The target was a site-specific integrase from Paenibacillus, possibly a single domain of it.

Target sequence: MNYIQGFEAYLRSKDRSENTVSCYIRDVLQFIAWYRGKTEYGLDKWIELDGVEYKKVLQSTNQAILTINRKIASINVFSQWMHQQGYIKEEIHIEAVRNKVVRQYRVVRSRSFCR

Starting minibinder: SSSEEEKEAIEKIMKIILKIGMLLYQVDEEIEKEEGLSEEEKKALKKILGPIRPLLFQIEDKLEEELEEAE

Folding the sequences together gives this model.
Amino acid sequence: MNYIQGFEAYLRSKDRSENTVSCYIRDVLQFIAWYRGKTEYGLDKWIELDGVEYKKVLQSTNQAILTINRKIASINVFSQWMHQQGYIKEEIHIEAVRNKVVRQYRVVRSRSFCR
Amino acid sequence: SSSEEEKEAIEKIMKIILKIGMLLYQVDEEIEKEEGLSEEEKKALKKILGPIRPLLFQIEDKLEEELEEAE
């Protein structure tokens, strides 16, 4: 099943700009590559624990918290779409990373999603 | 050179790299579907392709950082 082609079509159906679509697809491709490297199962077997593990992987990088949360948001949108299509039985939601610096960032820069 | 010209150049390069990422995804899908390959052959092909994805993602993450700095 080519989930990326379907997800791209879905994003374009919501009148997202080319740059926004590209950003979602980039974040989701990173997740899929990680998932396929950790398990022999298809994405149809994706469970909540896999999302928790990926969040820990992202937190182990030197990426900014705003970037990590953007990637988490992209994966949550992808999960919602997969569930709507019937590819996974339960929608999966990964909780964003929180800290005190995020409040200052939100006042100056608000980038919780791909733009 | 302005930061707008730099942003446009980075965005162009990122679009090309994204196309490469999408093709690598499609290659994985085709390998999995291929009835002429044994499970051992499928594993061998995926192992050969495995190192490419982390390098591609490192490039993407670096370019995103530069795009944010160019503001």
């Amino acid at each position: 099943m080519n989930y990326i082609q379907g997800f791209e079509a879905y994003l374009r159906s919501k009148d997202r700009s080319e740059n926004t679509v590209s950003c979602y697809i980039r974040d989701v491709l990173q997740f899929i590559a990680w998932y396929r490297g950790k398990t022999e199962y298809g994405l149809d077997k994706w469970i909540e624990l896999d999302g928790v593990e990926y969040k820990k992987v992202l937190q182990s990088t030197n990426q900014a918290i705003l970037t990590i949360n953007r990637k988490i948001a992209s994966i949550n949108v992808f999960s919602q779409w997969m569930h709507q299509q019937g590819y996974i039985k339960e929608e999966i939601h990964i909780e964003a990373v929180r800290n005190k610096v995020v409040r200052q960032y939100r006042v100056v820069r608000s980038r919780s999603f791909c733009r | 050179s302005s930061s707008e010209e730099e942003k446009e150049a980075i965005e162009k390069i990122m679009k090309i790299i994204l196309k490469i990422g999408m093709l690598l995804y499609q290659v994985d899908e085709e390998i999995e579907k291929e009835e002429g390959l044994s499970e051992e052959e499928k594993k061998a092909l995926k192992k050969i392709l495995g190192p490419i994805r982390p390098l591609l993602f490192q490039i993407e993450d670096k370019l995103e950082e530069e795009l944010e700095e160019a503001e």

Every structure and effect on binding described here came from computational prediction, and none was measured.

The first candidate made the binder changes D28P and F57L, and was predicted to bind far more weakly than the starting design, which remained the baseline. Binder positions 28 and 29 both lost their salt bridges to target R36. Where F57 had covered target L29, Q30 and A33, the smaller leucine reached only Q30. Proline may also have strained the binder's first helix, but the two changes were not separated.

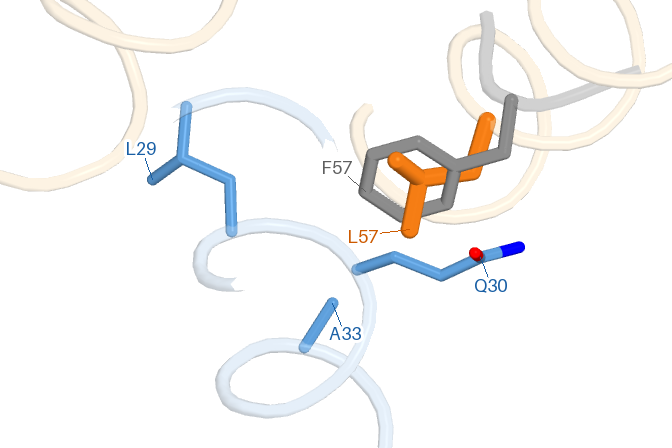
F57L beside target L29, Q30 and A33, with the old side chain in gray, the new one in orange and target residues in blue. Dashes in these pictures mark polar contacts in a single prediction; the text follows the consensus of the predictions, so the two can differ.

Y25W alone was predicted to impair binding severely. The binder's tyrosine had lain against target N2, I4, L29, I32 and R36 and hydrogen-bonded to the backbone of target Y3. Tryptophan lost that bond along with the N2 and I4 contacts, suggesting that the larger ring, which lacks a hydroxyl, fitted poorly in these surroundings.

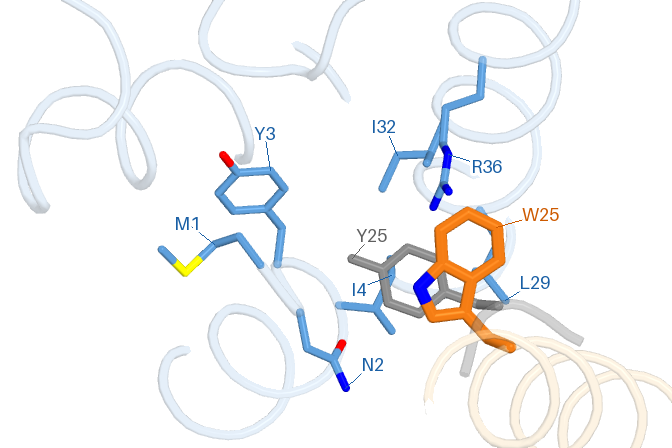
Y25W among target N2, Y3, I4, L29, I32 and R36.

With L18Y, Y25F and E68L together, the modelled interface deteriorated sharply. Binder L18 had rested on target S22, I25 and R26, while binder E68 had only grazed target T67. The candidate could not be placed reliably on the target, so its new contacts were unknown. Removing the hydroxyl of Y25 was one possible cause.

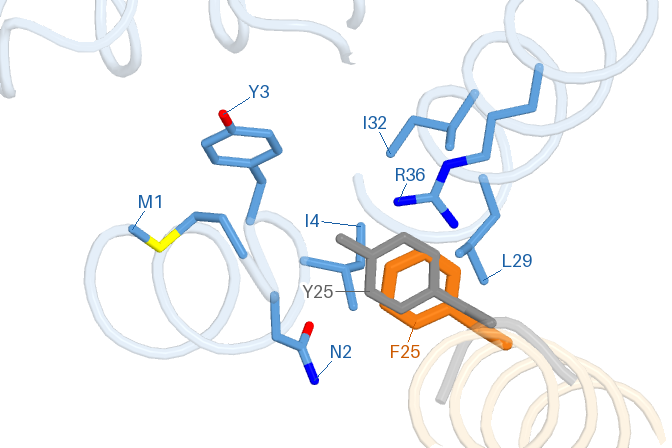
Y25F with target M1 to I4, L29, I32 and R36.

L18E made predicted binding much weaker. The glutamate hydrogen-bonded to target S22 and still touched target R26, but gave up target I25, and binder M14 came off R26. A charged group was probably a poor substitute for leucine beside the nonpolar I25, even with an arginine nearby.

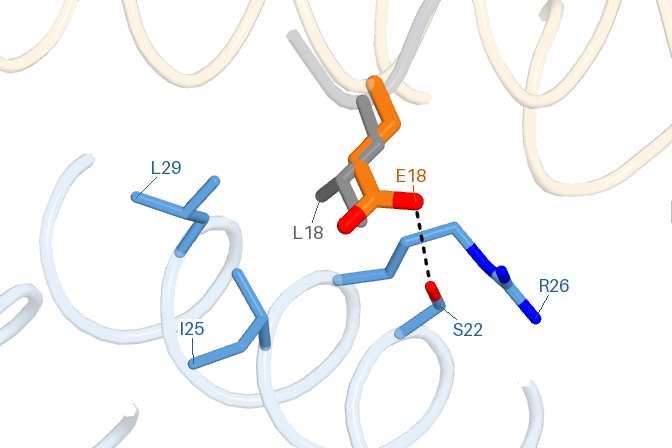
L18E next to target S22, I25, R26 and L29.

The combination of Y25W, E29V and R53M was predicted to be harmless, and the baseline stayed as it was. This time binder W25 reached target I4 and hydrogen-bonded to target N2. V29 traded the glutamate's polar bonds for contact with N2, and M53 touched target L29 as well as A33. Since Y25W had fared badly alone, one or both of its companions apparently compensated.

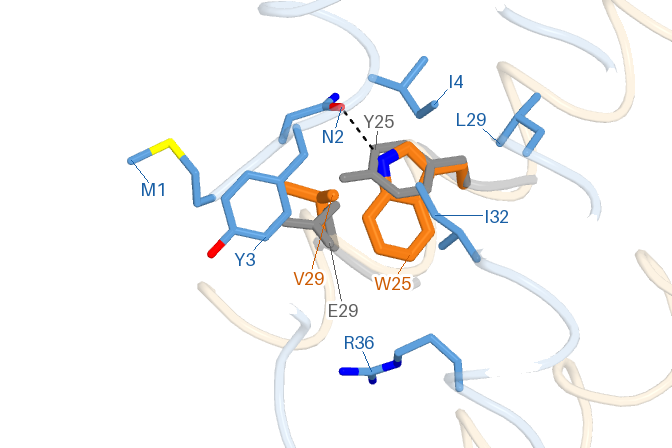
Y25W and E29V near target M1, N2, I4 and R36.

G50N with E60M was predicted to improve binding, and this candidate became the baseline. On the binder's second helix, N50 reached target G37, where glycine had made no lasting contact. M60 still lay along target R26 but gave up the glutamate's salt bridge. Methionine can suit the hydrocarbon stem of an arginine, although either change could have supplied the gain.

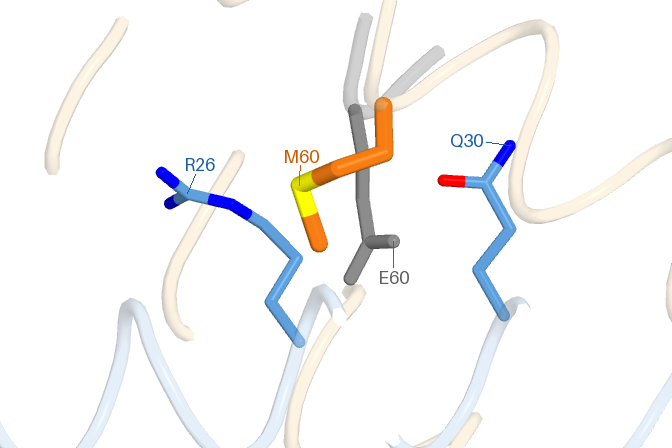
E60M beside target R26 and Q30.

D28Y and E64D together were predicted to be very harmful. Binder D28 had formed a salt bridge with target R36, whereas the tyrosine found no stable partner, and binder Y25 also lost its contact with R36. D64 kept the salt bridges to target R26 and R70. The contacts therefore pointed toward the losses around R36, without ruling out a cost from the shorter acid.

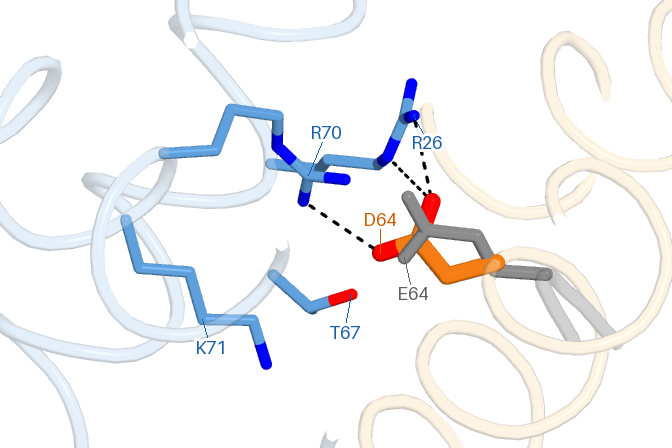
E64D with target R26, T67, R70 and K71.

E71N left predicted binding about the same and was not adopted. This residue sat at the binder's C-terminus, where neither side chain engaged the target consistently.

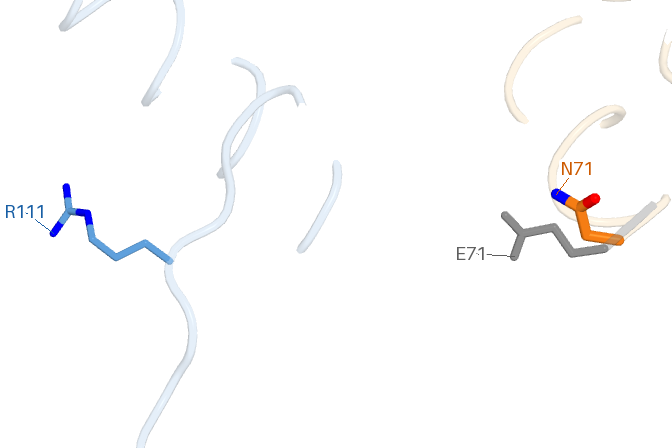
E71N shown with target R111.

E29V by itself was predicted to be harmless but was not kept. Valine lost the hydrogen bond to the backbone of target M1 and the salt bridge to target R36, while resting against target M1 and N2. Binder E32 picked up a salbridge to R36, which may have offset the loss.

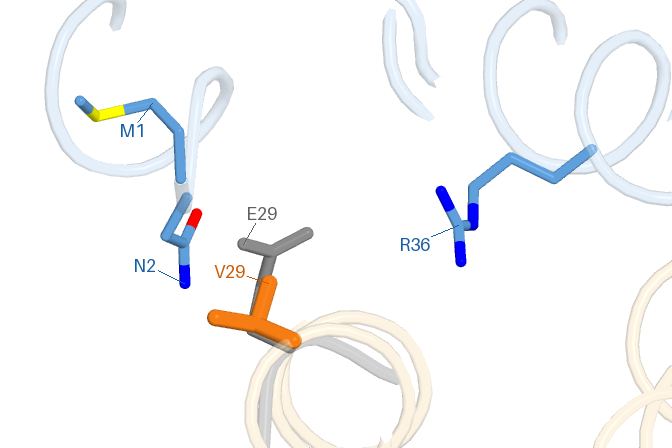
E29V beside target M1, N2 and R36.

A candidate carrying E29A, F57Y and E64V was predicted to bind far more weakly. Binder A29 scarcely reached target M1, while Y57 kept the phenylalanine's contacts with target L29, Q30 and A33. V64 lost the salt bridges to target R26 and R70. Taking an acid away from this basic patch was a plausible cause, though it was not tested alone.

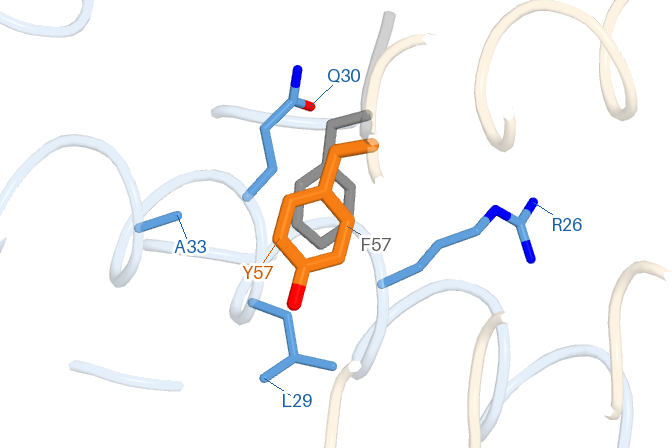
F57Y with target R26, L29, Q30 and A33.

With G21A, the modelled interface was about as good as before, and the baseline was retained. Glycine and alanine both merely brushed target L29, so the added methyl seemed to offer little. Binder L18 lost contact with target I25 at no evident cost.

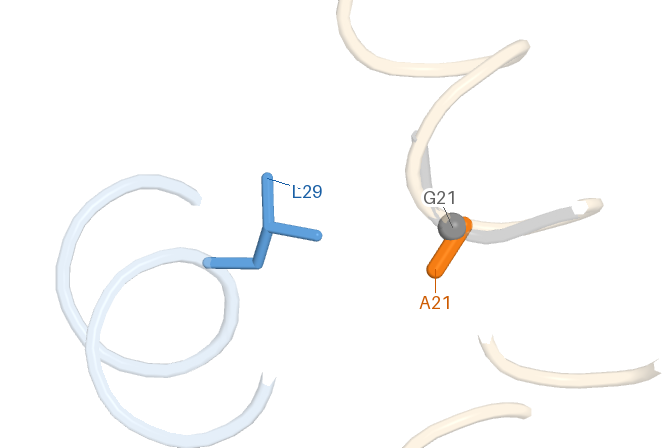
G21A near target L29.

M22S plus K43P was predicted to impair binding. Serine kept little of the contact that binder M22 had made with target I25, and proline removed the salt bridge from binder K43 to target E40. Either loss could have mattered, as could placing a proline in the second helix.

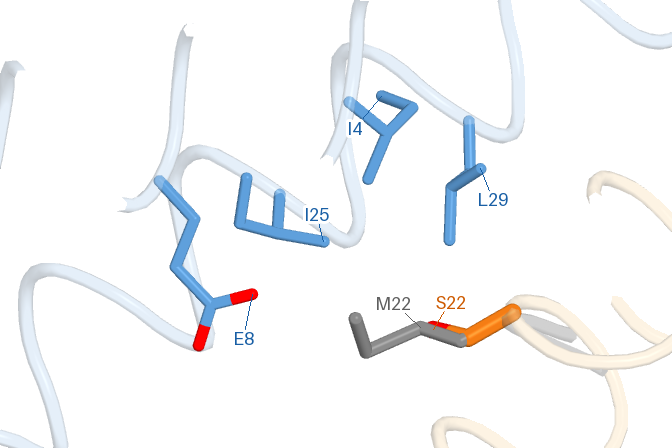
M22S among target I4, E8, I25 and L29.

Predicted binding was stronger with R53S, which joined the baseline. The arginine had leaned on target A33, which serine hardly reached, and binder P54 now contacted A33 while binder F57 no longer did. These shifts did not clearly explain the gain. Removing a bulky positive side chain from the vicinity of target R36 may have helped.

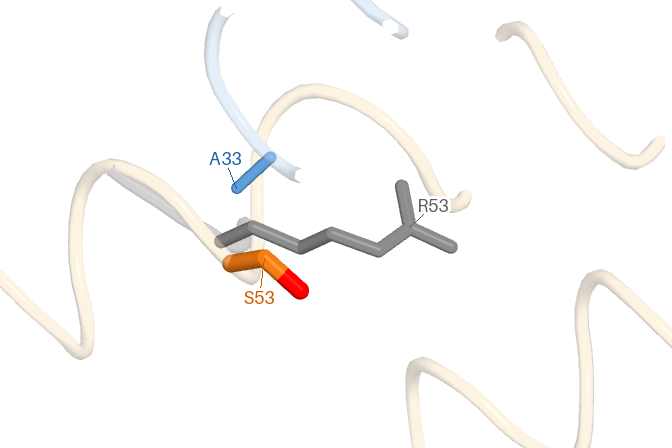
R53S beside target A33.

K15E, L18Y and G21D caused the modelled interface to deteriorate greatly. Binder position 15 had no persistent contact before or after. Y18 spread over target S22, I25, R26 and L29, more than leucine had covered, so wider contact was no guarantee of improvement. The ring may have crowded the site, or D21 may have put a charge too near the nonpolar target L29.

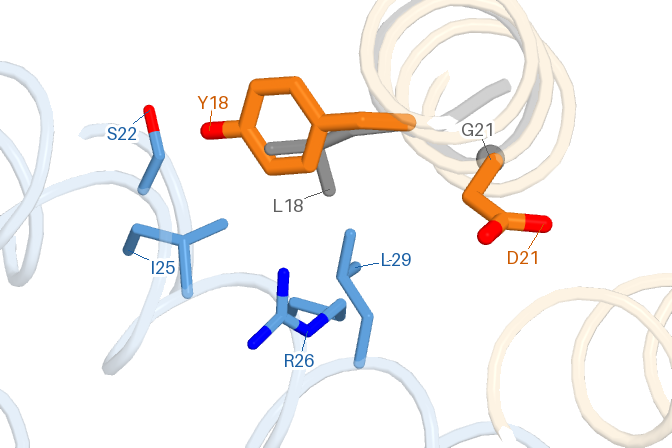
L18Y and G21D with target S22, I25, R26 and L29.

K7A with M22I was predicted to be harmless, and the baseline did not change. Binder position 7 had no steady partner in either form. Isoleucine preserved methionine's contacts with target I25 and L29, consistent with one hydrophobic side chain standing in for another.

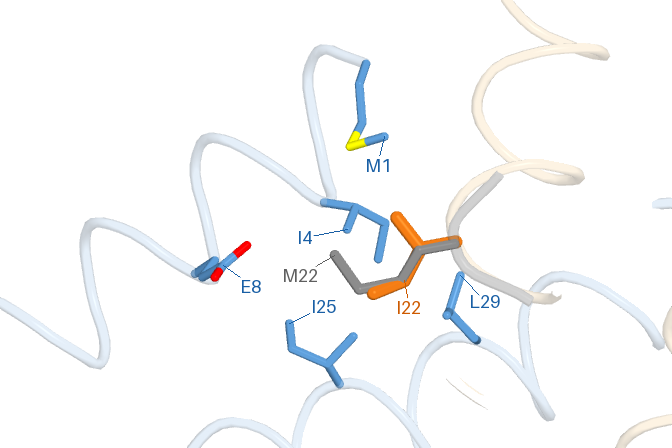
M22I near target M1, I4, E8, I25 and L29.

A candidate combining M22I, D28W and P54I was predicted to bind more tightly and became the baseline. Binder I22 stayed on target I25. W28 lost the salt bridge to target R36 but, unlike the earlier tyrosine, remained against that side chain. I54 kept the contact with target A33 while removing a proline from the second helix, and binder Y25 gained a hydrogen bond to the backbone of target M1. Because M22I had looked neutral before, the other two changes were the likelier contributors, though neither was isolated.

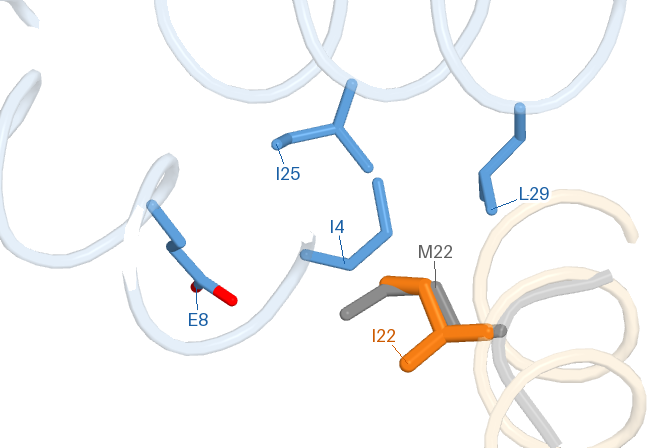
M22I with target I4, E8, I25 and L29.

Y25F paired with F57R made predicted binding far weaker. No dependable bound arrangement emerged, leaving only the old contacts to interpret. Phenylalanine lacked the hydroxyl with which binder Y25 had presumably bonded to the backbone of target M1 and Y3. Arginine put a positive charge where F57 had lain on target R26, L29 and Q30, and R26 might have repelled it.

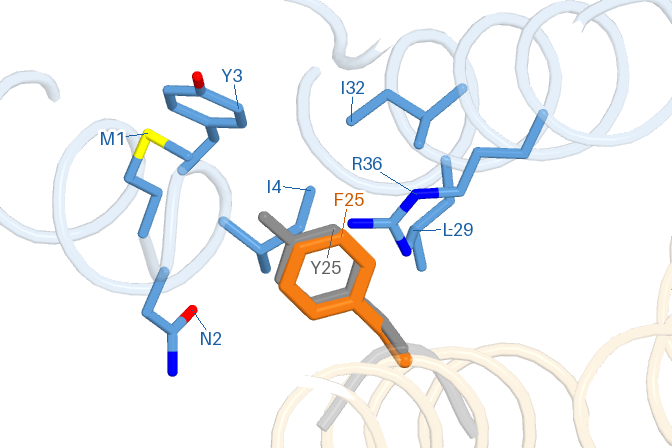
Y25F among target M1, Y3, I4, L29, I32 and R36.

E29L had little effect on predicted binding and was not carried forward. Leucine stayed against target N2 but lost the bonds to target M1 and R36, and binder Y25 also lost its bond to M1. As with valine, this suggested that the glutamate's polar contacts were dispensable.

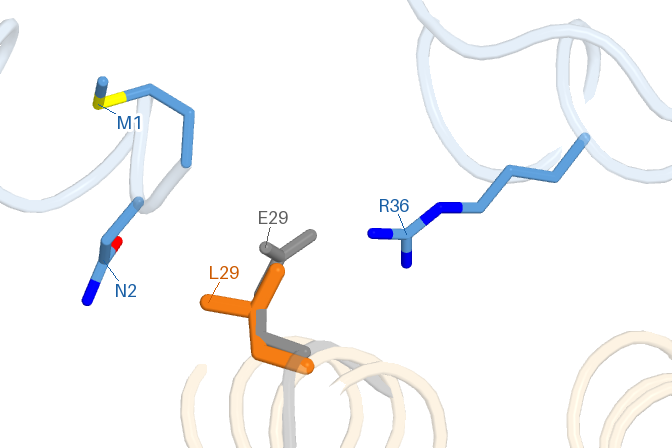
E29L beside target M1, N2 and R36.

The best design overall carried M22I, D28W, G50N, R53S, P54I and E60M. It was predicted to bind far more tightly than the starting design, and its interface was modelled with confidence.

Final sequence: SSSEEEKEAIEKIMKIILKIGILLYQVWEEIEKEEGLSEEEKKALKKILNPISILLFQIMDKLEEELEEAE

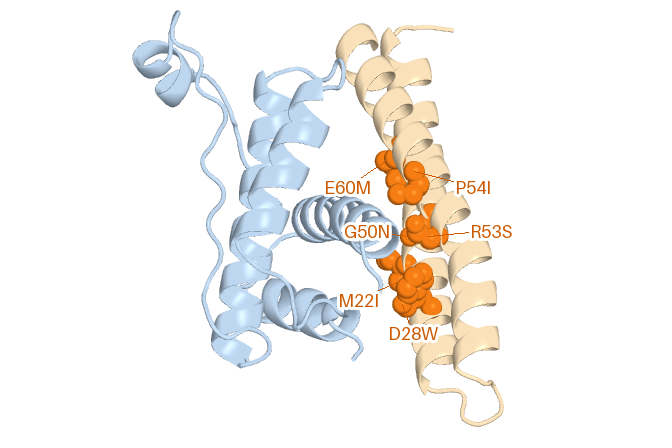
The final complex, with the target in pale blue, the binder in pale orange and side chains that differ from the start as orange spheres.

On the binder's first helix, the predictions favored tyrosine at 25, with its ring against target N2, I4, L29, I32 and R36 and hydrogen bonds to the target's N-terminal backbone. They also favored leucine at 18 and methionine or isoleucine at 22, over the surface around target I25. Binder position 28 did best with side chains that stayed on target R36, as aspartate and tryptophan did, while position 29 accepted glutamate, valine or leucine.

On the second helix, the favored design kept F57 on target R26, L29 and Q30. Complementary charges flanked it, with binder K43, D61 and E64 paired with target E40, K71 and R70 respectively, although D61 was never varied. Serine was preferred to arginine at 53. Binder N50, hydrogen-bonded to the backbone of target A33, and the hydrophobic I54 and M60, on target A33 and R26, were supported only as parts of combinations.

The predictions argued most directly against glutamate at binder position 18 and an uncompensated tryptophan at 25. On the weaker evidence of combined changes, they also discouraged phenylalanine at 25, tyrosine at 18, an acid at 21, serine at 22, replacing F57 or E64, and adding proline to either helix.